# Antibody mutants against a DUF669 domain-containing protein

The target is a DUF669 domain-containing protein, or possibly one domain of it, and the binder is an antibody Fv.

Target sequence: MRVISQDGTMDVPYDYFSLSIASGKYEDVEVAFIYCHNLSSPNGTKLAKYSSREKALKVMELLRETYIGMPIVMQNVDVSEDVAKEFERLNKCGFVVRAENQPSKVDFINNAIFQFPADDEVEV

Starting Fv sequence: VH: QVQLVQSGAEVKKPGSSVKVSCKASGGNSVPITTSWVRQAPGQGLEWMGRILTFAGRTNYAQKFQGRVTITADESTSTAYMELSSLRSEDTAVYYCASLFDFDKGNSDFLAIWGQGTMVTVSS VL: DIQMTQSPSSLSASVGDRVTITCRASQGISSYLAWYQQKPGKAPKLLIYDASKLQTGVPSRFSGSGSGTDFTFTISSLQPEDIATYYCQQYYSKPYTFGGGTKVEIK

Predicted starting complex, target first:
């Protein structure tokens, strides 16, 4: 999964970085930052700014819900009706598609993108 | 290690304006506050004002109120100070200084300083 | 505005001497006071914050004490590289005023 900074200027591979929240209150103004870190950048780089720690925590939750690991697309693969129903019910782990006059195949989708939302788009 | 790098020296005519930049770079470079302090030749330090970067809240010393404007661009980690209606008495080195650490509480001391920008006002 | 009165305005001392600089606020500022060192032709550098706390990387020969209105900055053993002007500053209330400075020279 690729993670895009709030201003769109940073694009980082999620699996190679750790994310953290640094937050505080200064002169009655609260701010929270989300940083990414790796071995070559231990001090971190800012990905997003929010008006509260609660908003930053909510966004981290949304990020984790967007992480689907390695989604699988099954095109023209016959699965049992029970398996197909469970796959669609989960709605998170992969897809079963039917395309006329196309070969049967299984693909891995590795293009999930998470864009850090604007502060005013986050409800807590 | 975080650094503040200021724009180069300027020579200005009386009545004009100057805008000095202050860019934070290296380390964790998101300033909490950025202040501007000037020093006339052979004189002491004079606090001009500051900005609370993430809120855009500014405070100016009364002496400069109406002539100074402090701004910040968070996307470039750069603060600016603009001084208008320049006079020969405004000839000074202009410093930016920033606080970067929430762990210091609400103490707005000047932790990291830029190298200074000489502004000369002459005819 | 809070007036900061710094004493002396200048001093000369020998290498190894104990140097003391005082700063007095016109009203109580709790411990919201910093000490800066400015070497000739250079930007100021933070030495002490919150009256007595040593900034990271500052030699232990520098110290500060006091609260309320009366503050003291001390160099326990003056070194040649300590030739500078030293400033106090309050950050209790805006505007954050500086003392007049103390020029320290080697004699």

Residues are numbered sequentially along each chain, not by an antibody convention. Nothing here has been assayed: all structures and effects on binding are model predictions.

## The site

The site consists mostly of strands, spanning target residues Ser20 to Lys49, with Glu27, Pro42 and Asn43 in loops. In the starting design, VH Ile32, Thr33, Leu52, Leu99 and Asp108 surround target Tyr26. Beside it, target Glu27 forms salt bridges with VH Arg50 and VL Lys94. VH Val30, Phe54 and Phe102 cover a hydrophobic patch made of target Val29, Val31 and Phe33, and the framework residue VH Glu74 pairs with target Lys49.

Each mutant is built on the best design so far, called the parent, and compared with it.

## Around target Tyr26

The predicted verdict on VH S107A is unchanged binding. In CDR-H3, Ser107 only grazes target Tyr26, while Ala107 forms a hydrogen bond to it through the binder's backbone. That bond brings no evident gain, and the serine hydroxyl appears dispensable. The starting design remains the parent.

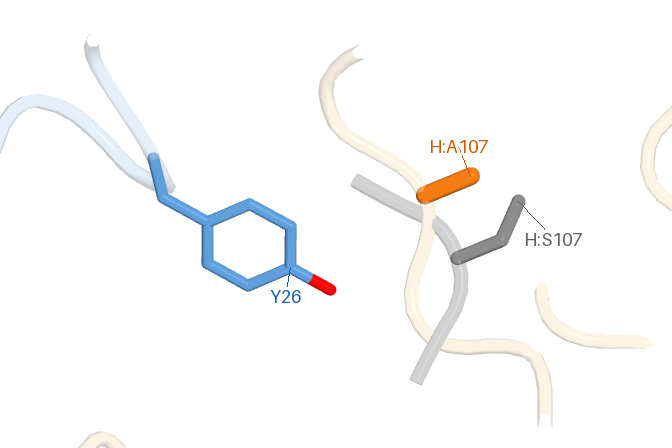
VH S107A beside target Tyr26, with the old side chain in gray, the new one in orange and target residues in blue. Only one of the repeated predictions is pictured each time, with dashes for its possible hydrogen bonds; the text counts only contacts that most of the models share.

VH L52Y is expected to lower affinity for the target. Leu52, in CDR-H2, rests against target Tyr26 and Val29, whereas the model cannot place the tyrosine reliably. A longer, rigid ring may not fit the space that leucine fills, but there are no dependable new contacts to test this idea against. Leu52 stays.

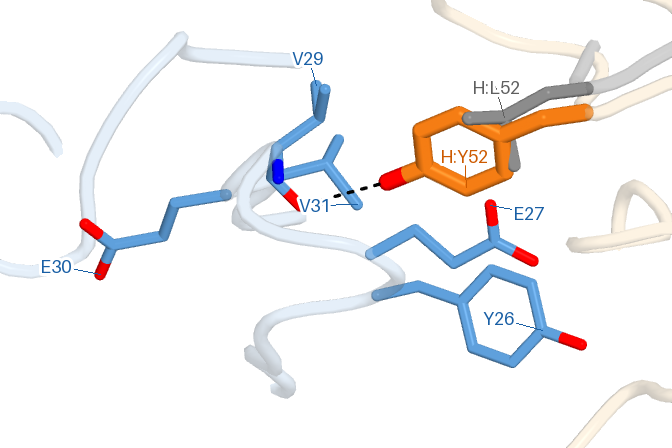
VH L52Y with target Tyr26, Glu27, Val29, Glu30 and Val31.

## The periphery of CDR-H1 and CDR-H3

From the prediction, VH G26Y + S29E seems inconsequential for binding. Neither CDR-H1 position makes a consistent contact with the target before or after mutation, so the added ring and negative charge have no apparent partner in this mutant. The pair is not carried forward.

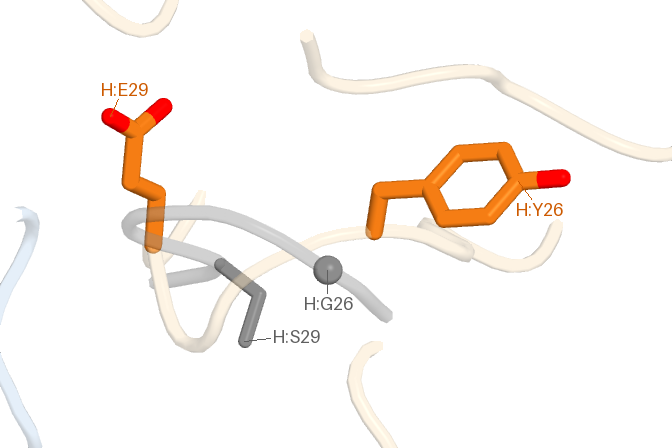
VH G26Y + S29E, with no target residue near enough to be drawn.

With VH G105Y introduced, predicted affinity holds steady. Gly105, in CDR-H3, brushes target Tyr26, and the tyrosine brushes target Lys25 instead. The position evidently has room for a large side chain, which probably buries too little surface to help. The parent is unchanged.

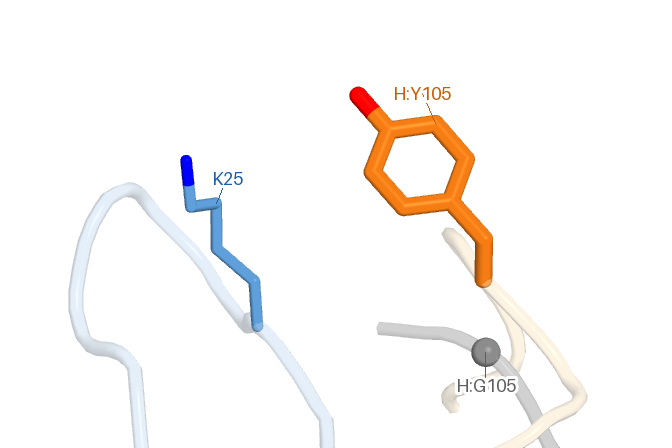
VH G105Y near target Lys25.

Against the target, VH L99P makes for a binder predicted to be about as good as the parent. Leu99, at the base of CDR-H3, lies against target Tyr26, and proline gives up this contact. However, VH Asn106 now meets that tyrosine, and VH Asp108 trades its backbone hydrogen bond to it for another hydrogen bond while no longer sitting near the like charge of target Glu27. VH Arg57 exchanges its bond to the Glu27 backbone for a salt bridge with target Asp28. These gains and losses plausibly cancel, and Leu99 is retained.

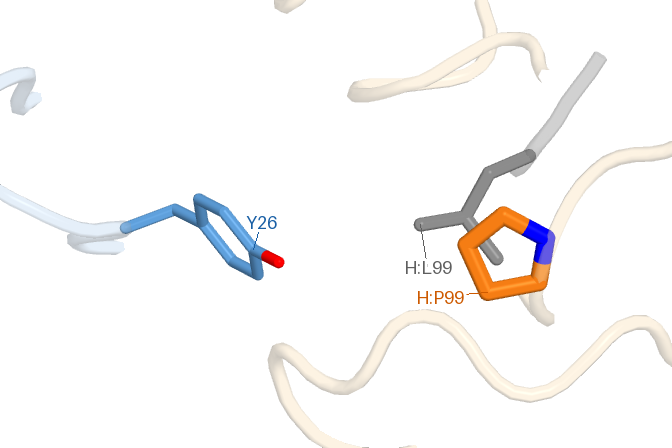
VH L99P beside target Tyr26.

## The hydrophobic patch and its surroundings

Carrying VH G26Y + F54Y, the Fv is predicted to bind better than the parent. In CDR-H2, Phe54 contacts target Val29, Val31 and Lys49. Tyr54 keeps both valine contacts and adds hydrogen bonds to the backbone of target Tyr26 and Val29, while its own backbone bonds to target Lys49. Tyrosine suits a spot where nonpolar side chains lie next to available backbone groups, since it can engage both.

At VH position 26, where glycine had no consistent contact, the new ring just reaches target Asn43. VH Ser107 also gains a backbone hydrogen bond to target Tyr26. This comparison alone cannot divide the credit between the two mutations, and the double mutant becomes the parent.

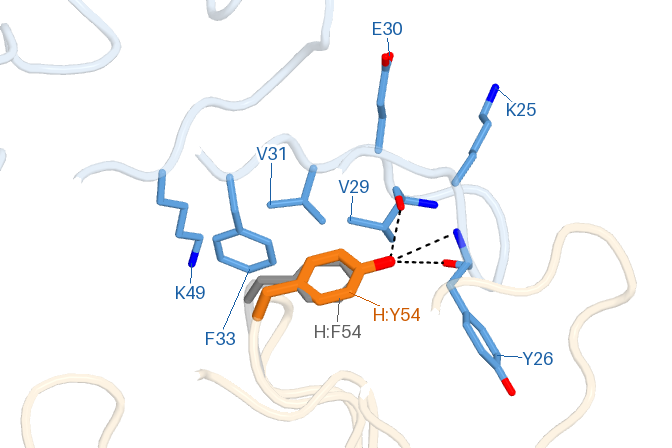
VH F54Y with target Lys25, Tyr26, Val29, Glu30, Val31, Phe33 and Lys49.

The modelled verdict on VH P31Q is improved binding. Neither proline nor glutamine makes a consistent target contact at this CDR-H1 position, so the effect is presumably indirect. VH Ser29 gains a backbone hydrogen bond to target Tyr35, VH Val30 reaches target Ala22, and VH Glu74 meets target Phe33. In exchange, VH Asn28 leaves target Thr45, and VH Phe102 leaves target Val31 and Phe33. Proline restricts the backbone, and replacing it may let CDR-H1 settle more comfortably along the strands. This mutant is the new parent.

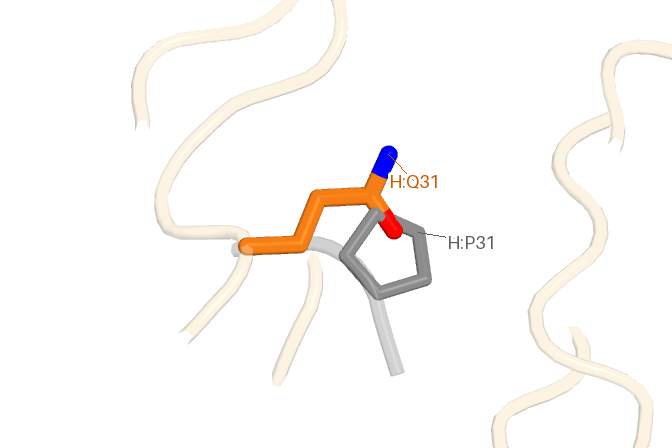
VH P31Q, which has no target residue close enough to show.

VH F102W is expected to weaken binding. In the parent, Phe102 of CDR-H3 lies along target Ser23, Gly24, Lys25 and Tyr26. Tryptophan keeps the first three contacts and adds a hydrogen bond to the Ser23 backbone, but loses Tyr26. VH Glu74 also loses target Phe33.

The mutant gains further contacts, from VH Asn28 to target Ser20, VH Val30 to target Ser23, and the VH Asp108 backbone to target Tyr26, yet these do not rescue it. The fit of the smaller ring may matter more than extra hydrogen bonds. Phe102 is kept.

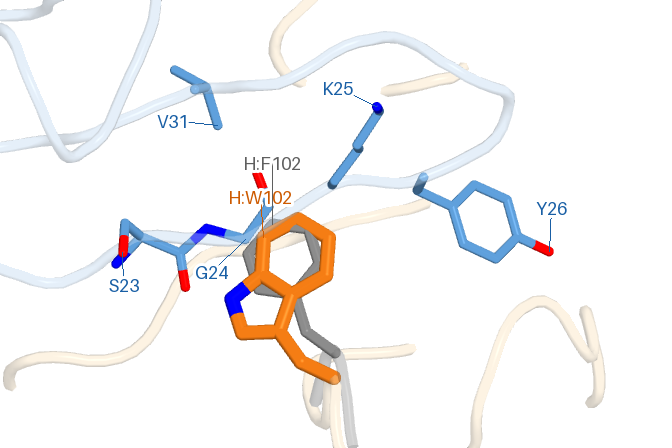
VH F102W with target Ser23, Gly24, Lys25, Tyr26 and Val31.

In the model, the reversion VH Y54F seems unfavorable to binding. Phenylalanine still contacts target Val29 and Val31, rests against target Tyr26 and keeps the backbone bond to target Lys49. Without the hydroxyl, however, it cannot bond to the backbone of target Tyr26 and Val29.

The three contacts that arrived with VH P31Q also disappear, while VH Asn28 picks up target Tyr35 and Gly44 and VH Phe102 regains target Val31. Because the mutation removes only the hydroxyl, it supports a contribution from that group, probably through its hydrogen bonds and the positioning they provide. Tyr54 stays.

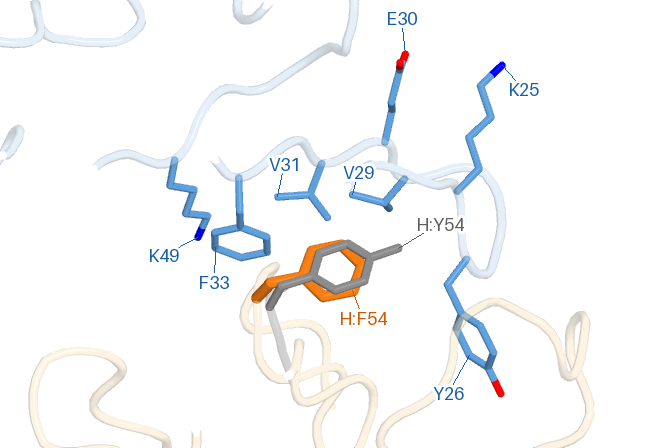
VH Y54F among target Lys25, Tyr26, Val29, Glu30, Val31, Phe33 and Lys49.

## The margin of CDR-H3

With VH S107G introduced, computed affinity stays about level. Serine and glycine both make only glancing contact with target Tyr26. VH Phe102 gains target Val31 and VH Asp108 gains its backbone bond to target Tyr26, while VH Ser29 loses its bond to target Tyr35 and VH Glu74 loses target Phe33. Together with the alanine mutant, this suggests that these small residues are interchangeable at position 107. The parent keeps its serine.

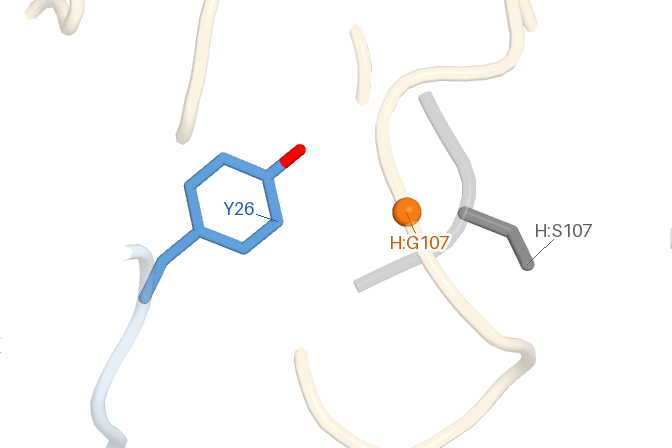
VH S107G next to target Tyr26.

## Target Tyr35 and His37

Against the target, VH N28I makes for a better predicted binder. Asn28, in CDR-H1, skims target Ser20, Ala22, Tyr35, His37, Pro42 and Gly44 without engaging any of them firmly. Isoleucine sits directly against the rings of Tyr35 and His37. A branched hydrocarbon probably suits these surfaces better than an amide, which is costly to strip of water unless it finds hydrogen-bond partners. VH Tyr54 also extends its contacts to target Phe33, and the VH Asp108 backbone bonds to target Tyr26. This mutant becomes the parent.

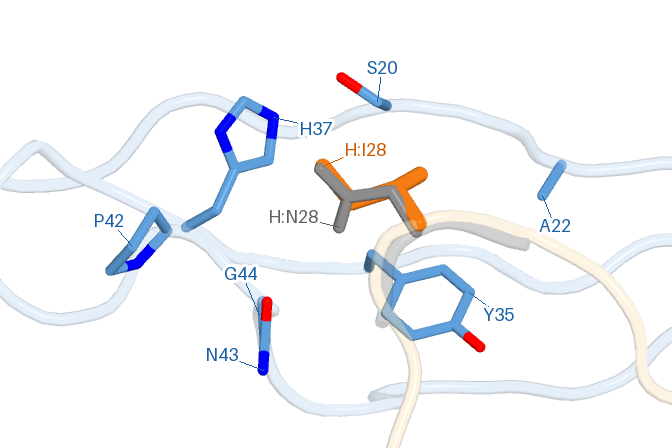
VH N28I with target Ser20, Ala22, Tyr35, His37, Pro42, Asn43 and Gly44.

## Target Glu27

Carrying VH R50W, the Fv is predicted to bind far worse than the parent. Arg50, in CDR-H2, forms a salt bridge with target Glu27. Tryptophan still touches the glutamate but puts a bulky, neutral ring where the carboxylate had a positive partner. The backbone bond from VH Asp108 to target Tyr26 is lost too. The broken charge pair is the likeliest cause, possibly compounded by crowding, and Arg50 is retained.

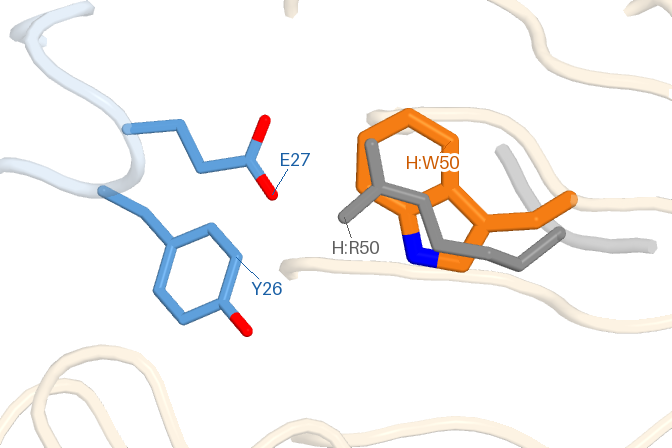
VH R50W facing target Tyr26 and Glu27.

## CDR-H1 against the strands

The predicted verdict on VH V30L is greatly reduced binding. Val30 fits against target Ala22, Val31 and Phe33. Leucine keeps the latter two but contacts target Gly24 in place of Ala22. Meanwhile, VH Phe102 loses target Ser23 and Tyr26, and VH Asp108 loses its backbone bond to target Tyr26. Although the mutation adds just one carbon, the longer side chain seems to reach into the stretch covered by CDR-H3 and disturb that loop. Val30 stays.

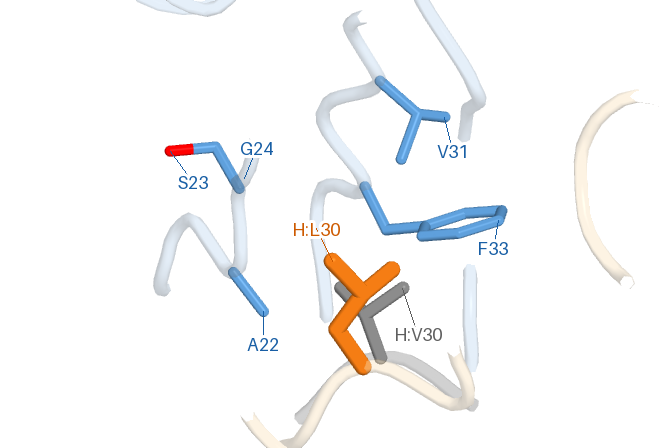
VH V30L with target Ala22, Ser23, Gly24, Val31 and Phe33.

The reversion VH Y26G is expected to lower affinity. In the current parent, VH Tyr26 forms a hydrogen bond with target Lys46, whereas glycine only comes within marginal reach of target Asn43. The tyrosine therefore appears to contribute and is kept. It had no consistent contact in the neutral VH G26Y + S29E mutant, so its value probably depends on how the surrounding residues position CDR-H1.

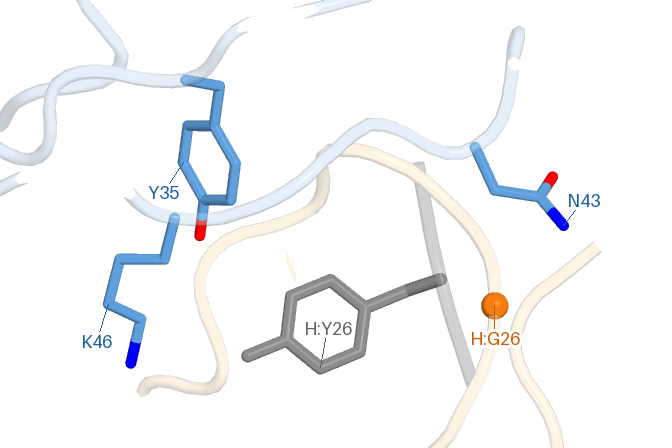
VH Y26G near target Tyr35, Asn43 and Lys46.

## The final design

The best design overall carries VH G26Y + N28I + P31Q + F54Y, with VL unchanged. It is predicted to bind far better than the starting Fv, although confidence in the modelled interface is only moderate.

Final Fv sequence: VH: QVQLVQSGAEVKKPGSSVKVSCKASYGISVQITTSWVRQAPGQGLEWMGRILTYAGRTNYAQKFQGRVTITADESTSTAYMELSSLRSEDTAVYYCASLFDFDKGNSDFLAIWGQGTMVTVSS VL: DIQMTQSPSSLSASVGDRVTITCRASQGISSYLAWYQQKPGKAPKLLIYDASKLQTGVPSRFSGSGSGTDFTFTISSLQPEDIATYYCQQYYSKPYTFGGGTKVEIK

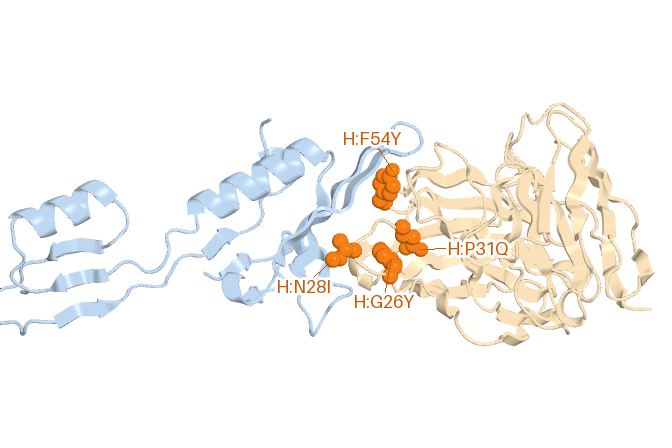
The final complex, with the target in pale blue, the binder in pale orange and the side chains that differ from the start as orange spheres.

## What the target wants from a binder

The predictions favor positive charge around target Glu27. VH Arg50 is the tested case, and VH Arg57 and VL Lys94 also form salt bridges with it in the final model. Next to this cluster, they favor closely fitted nonpolar side chains: leucine at VH 52 against target Tyr26 and Val29, phenylalanine at VH 102 along target Ser23 to Tyr26, and valine at VH 30 against target Ala22, Val31 and Phe33.

Tyrosine is preferred at VH 54, where it covers the hydrophobic patch and bonds to the target backbone. In CDR-H1, the model favors isoleucine at VH 28 against target Tyr35 and His37, glutamine over proline at VH 31, and tyrosine at VH 26 when it can reach target Lys46.

The predictions argue against replacing VH Arg50 with a neutral aromatic and against enlarging the side chains at VH 30, 52 and 102, even when the larger residue adds a hydrogen bond. The mutations tried at VH 99, 105 and 107 are tolerated but offer no predicted gain.